# An antibody Fv against an archaeal TusA family sulfurtransferase

The binder covers a surface of an archaeal TusA family sulfurtransferase formed by two helical stretches and the loops leading into them. Prolines and aromatic rings lie there among charged side chains.

Target sequence: MPDRGEGFPRPTKTLDCIGLYCPEPVFRTREEISMVQVGQVLEVLADDPAFESDMRSWAKHSGHEVLSVEKVDGKFRFLIRRIM

Starting design: VH: QVQLQQPGAELVKPGTSMKLSCKASGYTFTSHYMHWVKQRPGQGLEWIGMIYPEDGTAKYNENFKSKATLTVDKSSSTAYMQFSSLTSEDSAVYYCVRLYYDVLNPYLYYDYWGQGTTLTVSS VL: DIVLTQSPASLAVSLGQRATISCRASESVNSGGISLLHWYQQKPGQPPKLLIFRASILKSGIPVRFSGSGSRTDFTLTINPVEADDVATYYCHQHRSISTTFGSGTKLEIK

Predicted complex (target, then binder):
């Protein structure tokens, strides 16, 4: 598990969506976020080019918190905190 | 107002390659996947593949990986499908179609279709 | 691939009567409780036209005499009453998988 320095939250669970494309990564995230407790963090990995826009829109509507987004070599790593 | 404009017909000889065009208008071209669908005369619909115009990422039906290459030209809002080495089995109507996706509801479906290009591969 | 089996392959119905078209999927087309199953109408020489999405939601501008039902693997398109303008081929379509697939189609005729 990489150490990213101060303030980097540790996820409770990782959802691997590499190789999946619209709509699958967001649909799986919607389902998986209900399986962590309120206040816990879900890590989501994906390489769908549409994923960042879709995820930010969904998280904003659902009220969950996007803690960080990283993109390296076309792969996204999202950290999302369950709020409700 | 959303339109996907395709040439109506193309007649080509076997063994050649060619590129079918699909010119999009009335929406932000780079914000939607473009899909391609094949329909042989009197038969059903077969998905060929999809491309995300923003960065050109494409995915293909396994049956078409060696036959078709999907590309886009963002400056002209035009999607292309290029064929390798045409045969009579490639004679069909080819549709480009926009994927509508609304992550909030959510909705996912093909909302606008091109009129189709009738490709005839004849010796 | 998810195989969509439509029945019947062709259907002749009198004007004013009910037409019922079935689509059965080889595995569930649900994701997150939502059926990614759609119905299209295609008239000769035209591209397909979306009628119903997510199994049962009527696309804006489509007459209310079209309706859809079902979930997971078993779906039905109903046309009631059938009108002359409904002569077409009808396809179900699933988008649950990346490699999306269509049913083989049902041709509706007026008898």
């Amino acid at each position: 598990m990489p150490d990213r320095g101060e303030g980097f939250p540790r996820p409770t669970k990782t959802l691997d969506c590499i190789g999946l494309y619209c709509p699958e990564p967001v649909f799986r995230t919607r389902e998986e976020i209900s399986m962590v407790q309120v206040g816990q963090v879900l890590e989501v990995l994906a390489d769908d080019p549409a994923f960042e826009s879709d995820m930010r829109s969904w998280a904003k509507h659902s009220g969950h918190e996007v803690l960080s987004v990283e993109k390296v070599d076309g792969k996204f790593r999202f950290l999302i905190r369950r709020i409700m | 107002q959303v339109q996907l404009q395709q040439p109506g017909a193309e007649l080509v000889k076997p063994g050649t390659s060619m590129k079918l065009s699909c010119k999009a208008s009335g929406y932000t071209f780079t914000s939607h996947y473009m899909h391609w669908v094949k329909q042989r005369p009197g038969q059903g619909l077969e998905w060929i593949g999809m491309i995300y115009p923003e960065d050109g990422t494409a995915k293909y039906n396994e049956n078409f990986k060696s036959k078709a290459t999907l590309t886009v030209d963002k400056s002209s809002s035009t999607a292309y499908m290029q064929f390798s080495s045409l045969t009579s089995e490639d004679s069909a109507v080819y549709y480009c179609v926009r994927l509508y996706y609304d992550v909030l509801n959510p909705y996912l479906y093909y909302d606008y279709w091109g009129q189709g290009t009738t490709l005839t591969v004849s010796s | 691939d998810i195989v969509l089996t439509q029945s019947p392959a062709s259907l002749a119905v009198s004007l004013g009567q009910r037409a019922t078209i079935s689509c059965r999927a080889s595995e569930s087309v649900n994701s997150g409780g939502i059926s990614l199953l759609h119905w299209y109408q295609q008239k000769p020489g035209q591209p397909p036209k979306l009628l119903i999405f997510r199994a049962s939601i009527l696309k804006s501008g489509i007459p209310v005499r079209f309706s859809g039902s079902g979930s997971r693997t078993d779906f039905t398109l109903t046309i009631n009453p059938v009108e002359a303008d409904d002569v077409a081929t009808y396809y179900c379509h699933q988008h649950r998988s990346i490699s999306t697939t269509f049913g083989s189609g049902t041709k509706l005729e007026i008898k």

None of these binders has been made or assayed, and all structures and outcomes are computed. Numbering runs sequentially along each chain. Binder residues are marked heavy or light, and unmarked residues belong to the target.

At the outset, heavy CDR-H2 covers Tyr21, Pro49 and Ala50, while heavy Tyr33 touches Cys22 and hydrogen-bonds to Asp48. CDR-H3 reaches across both helices. The light chain meets Tyr21, Pro23 and Phe27, and light Arg96 forms a salt bridge with Glu24 while lying near the like-charged Arg28.

Step 1. Heavy Met50→Asp + heavy Tyr52→Val changes CDR-H2, where the methionine rests on Tyr21 and the tyrosine on Pro49 and Ala50. The variant is predicted to be a far worse binder than the starting design, which is retained. No reliable pose emerges. Placing a charge against an aromatic ring and shrinking the cover over Pro49 could each be costly, but their effects cannot be separated.

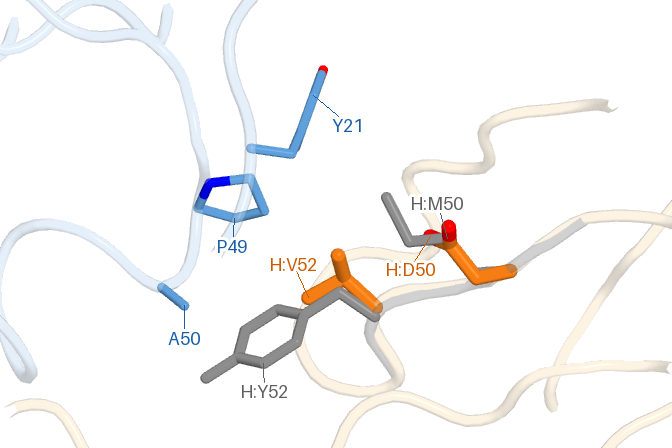
Heavy Met50→Asp + heavy Tyr52→Val laid onto the earlier pose, with old side chains gray, new ones orange, and target residues Tyr21, Pro49 and Ala50 blue. Only one of the repeated predictions is pictured each time, with dashes for its possible hydrogen bonds; only those that persist from model to model count as bonds in the text.

Step 2. Heavy Tyr110→Phe removes a hydroxyl from a CDR-H3 residue that has no lasting contact with the target. With this edit included, the binder is expected to underperform the starting design. Its placement becomes uncertain, and the contacts offer no explanation. The hydroxyl may help support the antibody's own structure.

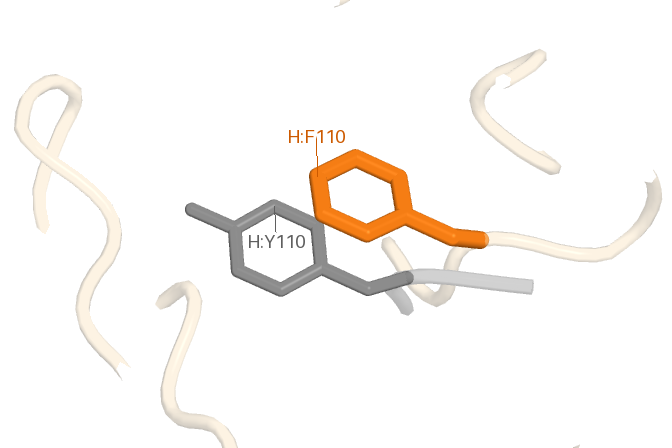
Heavy Tyr110→Phe, with no target residue near enough to draw.

Step 3. Heavy Tyr52→Leu + light Leu36→Met replaces the ring over Pro49 and Ala50 and a CDR-L1 leucine lying against Pro23. What the pair does is sharply reduce predicted binding, so it is dropped. The model finds no dependable arrangement. Both replacements are hydrophobic, which suggests that shape matters at one or both sites.

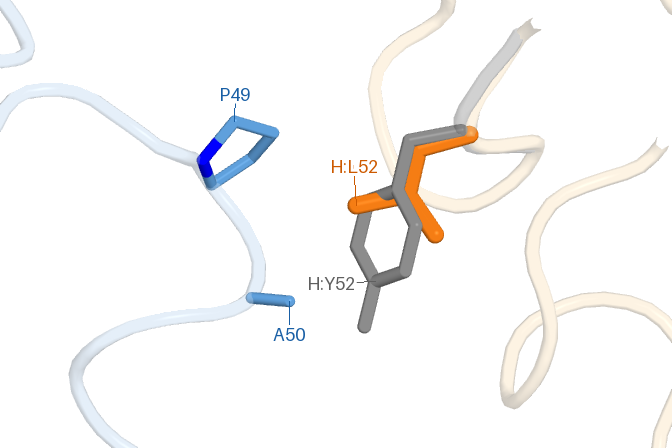
Heavy Tyr52→Leu laid onto the earlier pose, beside Pro49 and Ala50.

Step 4. Light His95→Ala shortens a CDR-L3 residue that only grazes Pro23. The computed consequence is greatly weakened binding, and the starting design stays. The variant cannot be placed with confidence. So faint a contact hardly explains the loss, and the histidine may instead brace the neighbouring loops.

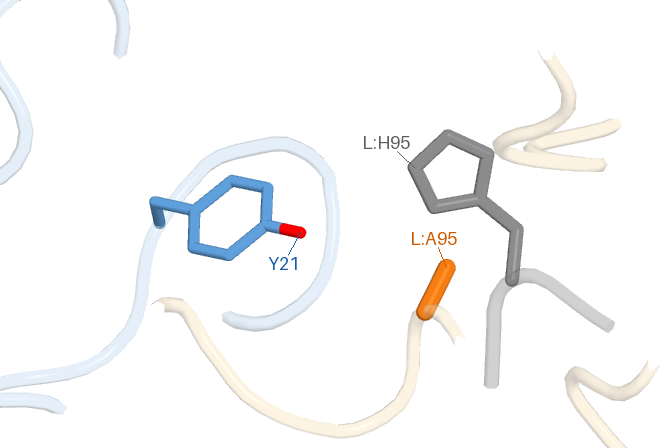
Light His95→Ala, shown with Tyr21.

Step 5. Heavy Tyr101→Phe takes the hydroxyl off a CDR-H3 ring that touches Cys22, Pro23 and Asp54. The variant is predicted to be a better binder than the start and becomes the best design so far. The ring keeps its partners and adds Val26 and Phe27, while the backbone of heavy Val103 gains a hydrogen bond to Arg30. A wholly nonpolar ring probably settles more easily into this largely hydrophobic patch.

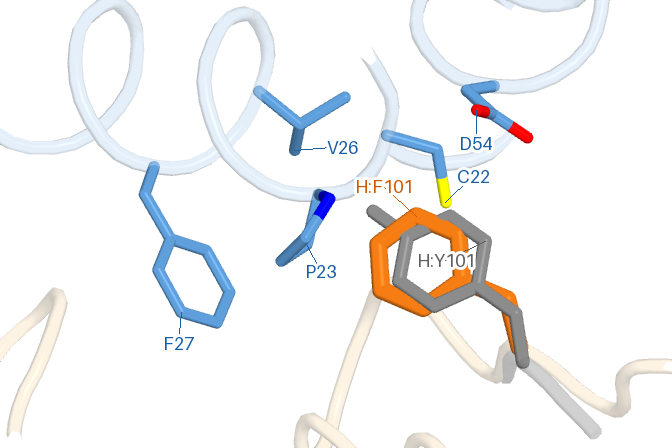
Heavy Tyr101→Phe among Cys22, Pro23, Val26, Phe27 and Asp54.

Step 6. Heavy Tyr52→Arg puts a flexible, charged side chain in place of the ring on Pro49 and Ala50. With arginine there, the binder is expected to fall far below the best design so far. No trustworthy pose is found. Proline and alanine offer no complementary charge, and an aromatic face likely suits them better.

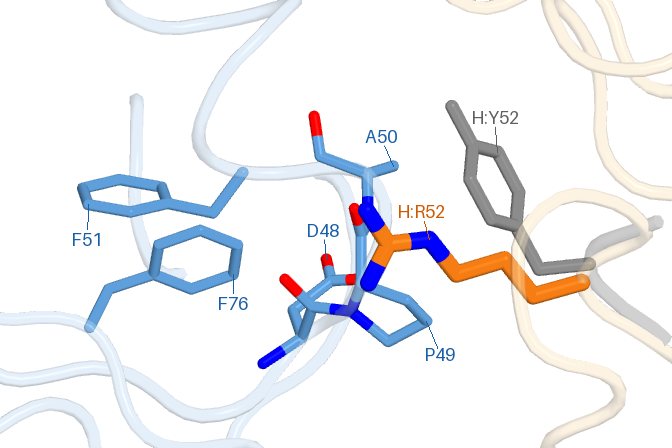
Heavy Tyr52→Arg laid onto the earlier pose, with Asp48, Pro49, Ala50, Phe51 and Phe76.

Step 7. Light Ile98→Ser makes a CDR-L3 residue that leans on Tyr21 small and polar. What this edit does is boost predicted binding, and it is carried forward. Serine still touches Tyr21 and hydrogen-bonds to Glu24 through both backbone and side chain, so a good fit to that carboxylate is the likely benefit. Elsewhere, light Ser31 shifts its hydrogen bond from Glu24 to Glu31, heavy Thr57 reaches Tyr21, and light Ile34 leaves Phe27.

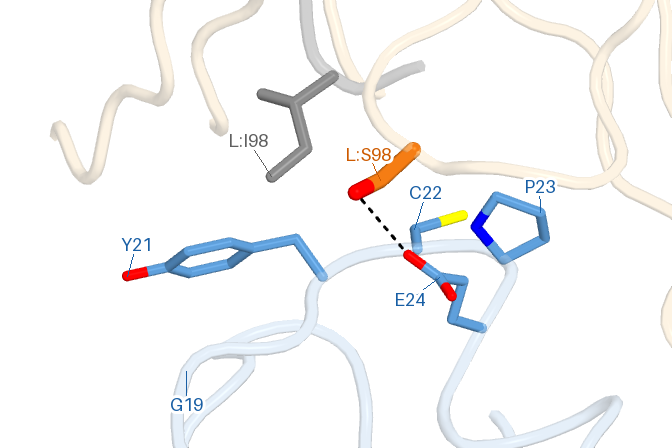
Light Ile98→Ser beside Gly19, Tyr21, Cys22, Pro23 and Glu24.

Step 8. Heavy Phe101→Tyr + heavy Val103→Pro alters CDR-H3. The phenylalanine currently touches Cys22, Val26, Phe27 and Asp54, while the valine meets Val26 and Trp58 and bonds to Arg30 through its backbone. The modelled consequence is weakened binding, and neither edit is kept. Tyrosine touches Cys22, Pro23, Phe27 and Asp54, and proline meets Asp54 and retains the Arg30 bond. Both positions lose Val26, which may outweigh the new contacts of heavy Leu104 with Arg30 and Trp58.

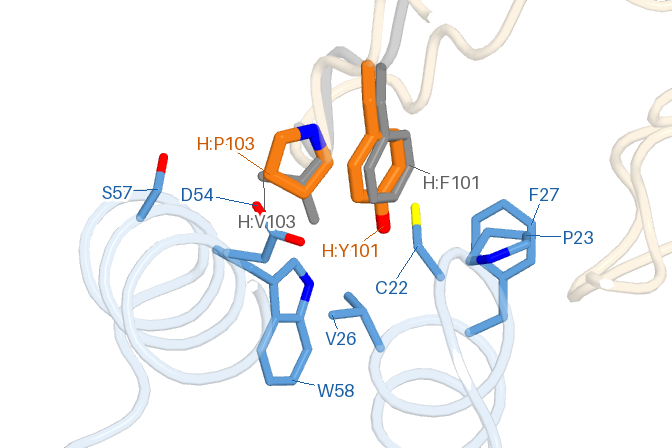
Heavy Phe101→Tyr + heavy Val103→Pro, with target residues including Val26, Phe27, Asp54 and Trp58.

Step 9. Heavy Phe101→Lys + heavy Pro106→Gln replaces the same ring and a CDR-H3 proline resting on Phe27 and Arg30. The variant is predicted to be a far worse binder than the best design so far. Lysine keeps Cys22 and forms a salt bridge with Asp54, but glutamine finds no stable partner. Heavy Asn105 and light Arg96 gain contacts, while other heavy residues let go of Val26, Pro49 and Ala50. The new charge pair apparently cannot repay the lost nonpolar packing, though neither edit can be blamed alone.

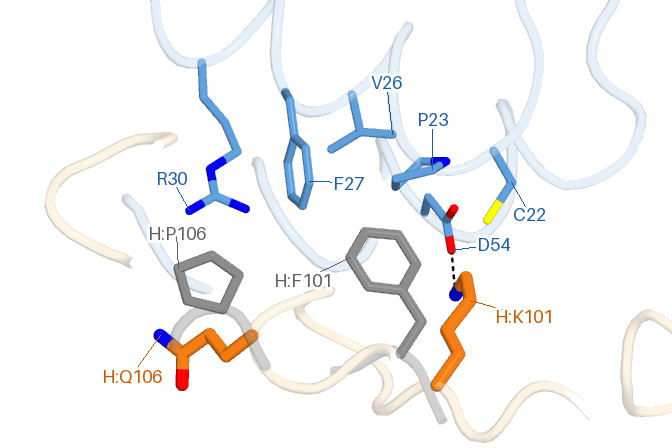
Heavy Phe101→Lys + heavy Pro106→Gln, with Cys22, Pro23, Val26, Phe27, Arg30 and Asp54.

Step 10. Heavy Val103→Lys + heavy Pro106→Leu changes the valine at Val26, Trp58 and Arg30 and the proline at Phe27 and Arg30. With both included, the binder is expected to outbind the best design so far, and it takes that place. Lysine lies along Asp54, Ser57 and Trp58 and forms a salt bridge with Asp54, while leucine keeps the proline's partners. The backbones of light Ser31 and light Gly32 now bond to Arg30, and light Ile34 returns to Phe27. The pair plausibly succeeds by adding a charge interaction while heavy Phe101 stays in place, but the contribution of each edit is unknown.

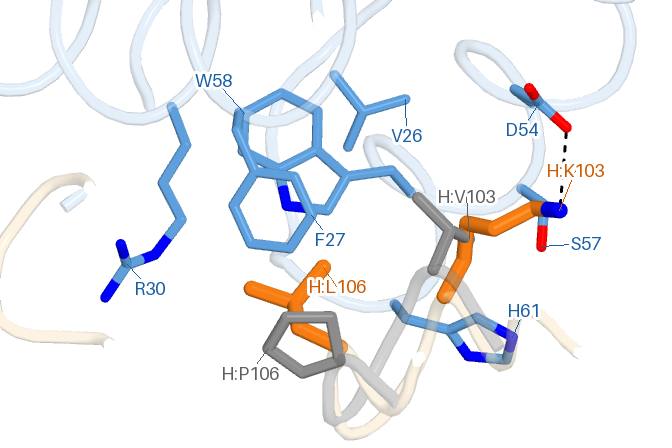
Heavy Val103→Lys + heavy Pro106→Leu, with Val26, Phe27, Arg30, Asp54, Ser57, Trp58 and His61.

Step 11. Heavy Leu104→Ile + heavy Leu108→Val reshapes CDR-H3 side chains that touch His61 and Pro23, respectively. The pair leaves predicted binding about as it was and is not adopted. Both contacts survive, valine also meets Phe27, and light Ser98 bonds to the backbone of Tyr21. These sites seem to accept similar aliphatic shapes.

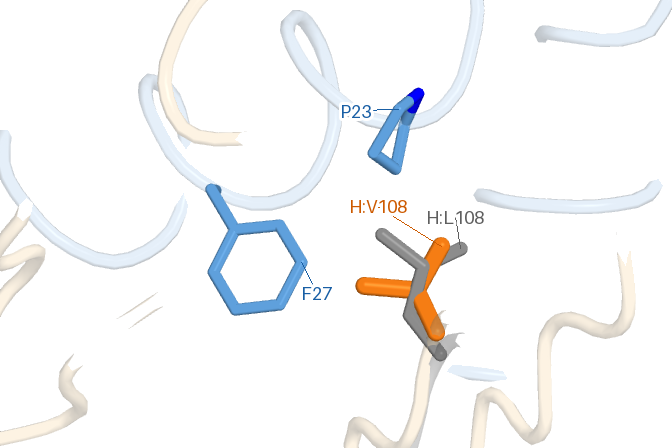
Heavy Leu108→Val beside Pro23 and Phe27.

Step 12. Heavy Tyr52→Arg again replaces the ring on Pro49 and Ala50, now in the design from step 10. The predicted consequence is severely weakened binding, so tyrosine stays. Arginine touches only Ala50, heavy Asp55 loses Pro49, and heavy Tyr33 loses both Ala50 and its hydrogen bond to Asp48. The ring probably helps seat its neighbours against this whole target loop.

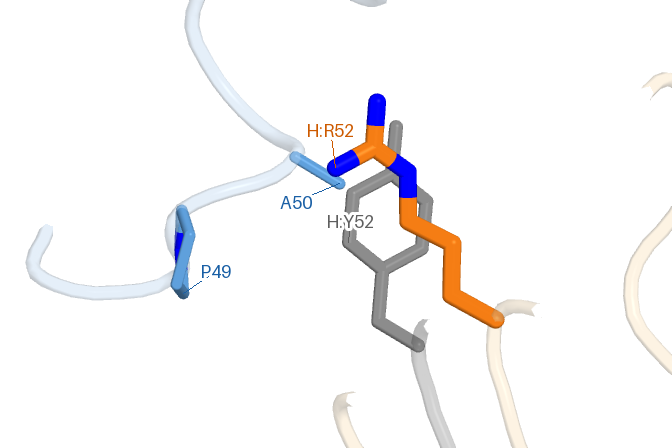
Heavy Tyr52→Arg beside Pro49 and Ala50.

Step 13. Heavy Leu108→Val, on its own, shortens the side chain on Pro23. The variant is modelled as about as good a binder as the best design so far, which stands. Valine touches Pro23 and Phe27, heavy Tyr33 settles against Asp48, and light Ser98 bonds to the Tyr21 backbone. The added contacts bring no clear gain, suggesting that either side chain is adequate.

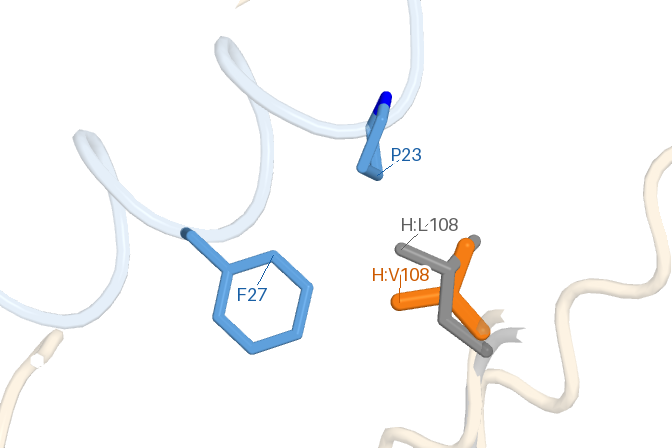
Heavy Leu108→Val, shown with Pro23 and Phe27.

Step 14. Light Asn30→Thr changes a CDR-L1 residue in marginal contact with Glu31. With this edit, the binder is expected to track the best design so far closely, and asparagine is retained. Threonine makes no persistent contact, and heavy Tyr33 slips off Ala50. The position probably lies too near the rim to contribute much.

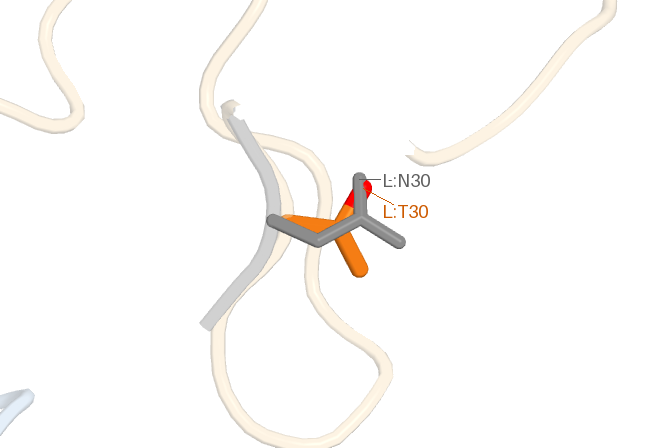
Light Asn30→Thr, with no target residue within drawing range.

Step 15. Heavy Asp55→Thr removes a charge from a CDR-H2 residue lying against Pro49. The edit leaves computed binding essentially unchanged and is not carried forward. Threonine makes the same contact, so the charge appears dispensable.

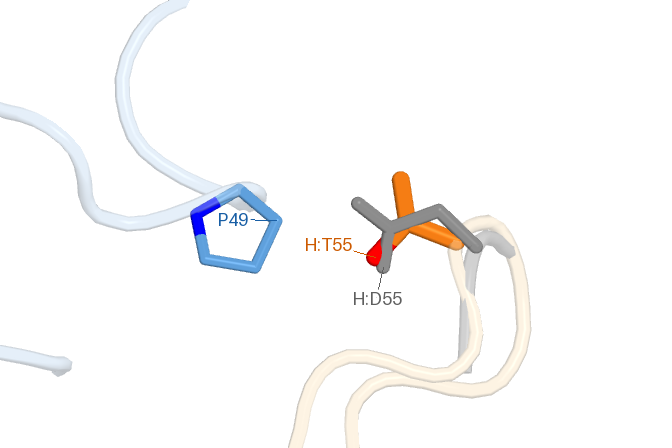
Heavy Asp55→Thr next to Pro49.

Step 16. Light Leu36→Phe enlarges a CDR-L1 side chain that by now rests on Phe27. The predicted consequence is weakened binding, and leucine stays. The new ring still touches Phe27, but light Ser31 and light Gly32 lose their backbone bonds to Arg30, and heavy Phe101 loses Asp54. The extra bulk probably pushes nearby loops out of position.

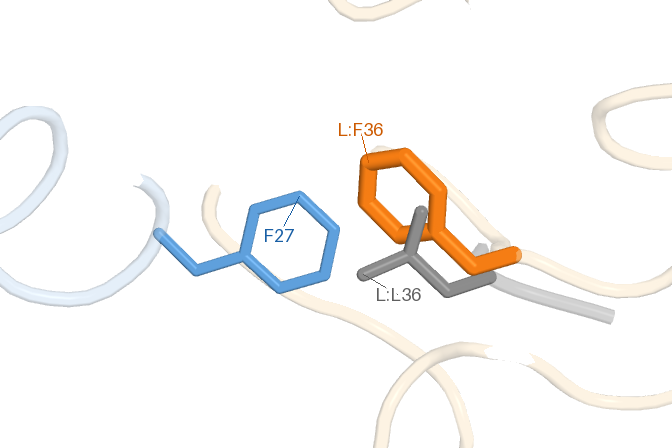
Light Leu36→Phe next to Phe27.

The best design overall is the one from step 10, carrying heavy Tyr101→Phe + heavy Val103→Lys + heavy Pro106→Leu + light Ile98→Ser. It is predicted to bind far better than the start, and its interface is modelled with confidence.

Final design: VH: QVQLQQPGAELVKPGTSMKLSCKASGYTFTSHYMHWVKQRPGQGLEWIGMIYPEDGTAKYNENFKSKATLTVDKSSSTAYMQFSSLTSEDSAVYYCVRLYFDKLNLYLYYDYWGQGTTLTVSS VL: DIVLTQSPASLAVSLGQRATISCRASESVNSGGISLLHWYQQKPGQPPKLLIFRASILKSGIPVRFSGSGSRTDFTLTINPVEADDVATYYCHQHRSSSTTFGSGTKLEIK

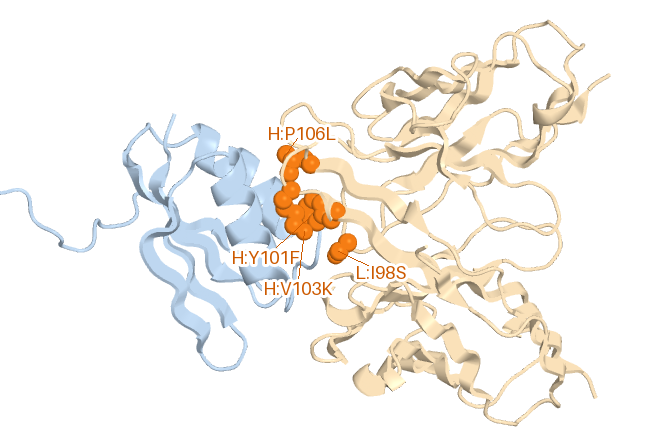
The final complex, with the target pale blue, the binder pale orange, and side chains that differ from the start as orange spheres.

Against this target, the predictions favor a nonpolar ring at heavy 101, covering Cys22, Pro23, Val26 and Phe27, and tyrosine at heavy 52 over Pro49 and Ala50. Around that packing they favor polar partners for the target's acids: serine at light 98 for Glu24, and lysine at heavy 103 for Asp54. The lysine is tested only together with leucine at heavy 106, which covers Phe27 and Arg30. Conservative changes at heavy 55, 104 and 108 and light 30 make little predicted difference.

The predictions disfavor arginine at heavy 52, an aromatic ring at light 36, and trimming light His95 or heavy Tyr110, however little these touch the target. On the evidence of paired edits only, they also caution against aliphatic residues at heavy 52 and against charged or polar replacements for the nonpolar contacts at heavy 50, 101 and 106.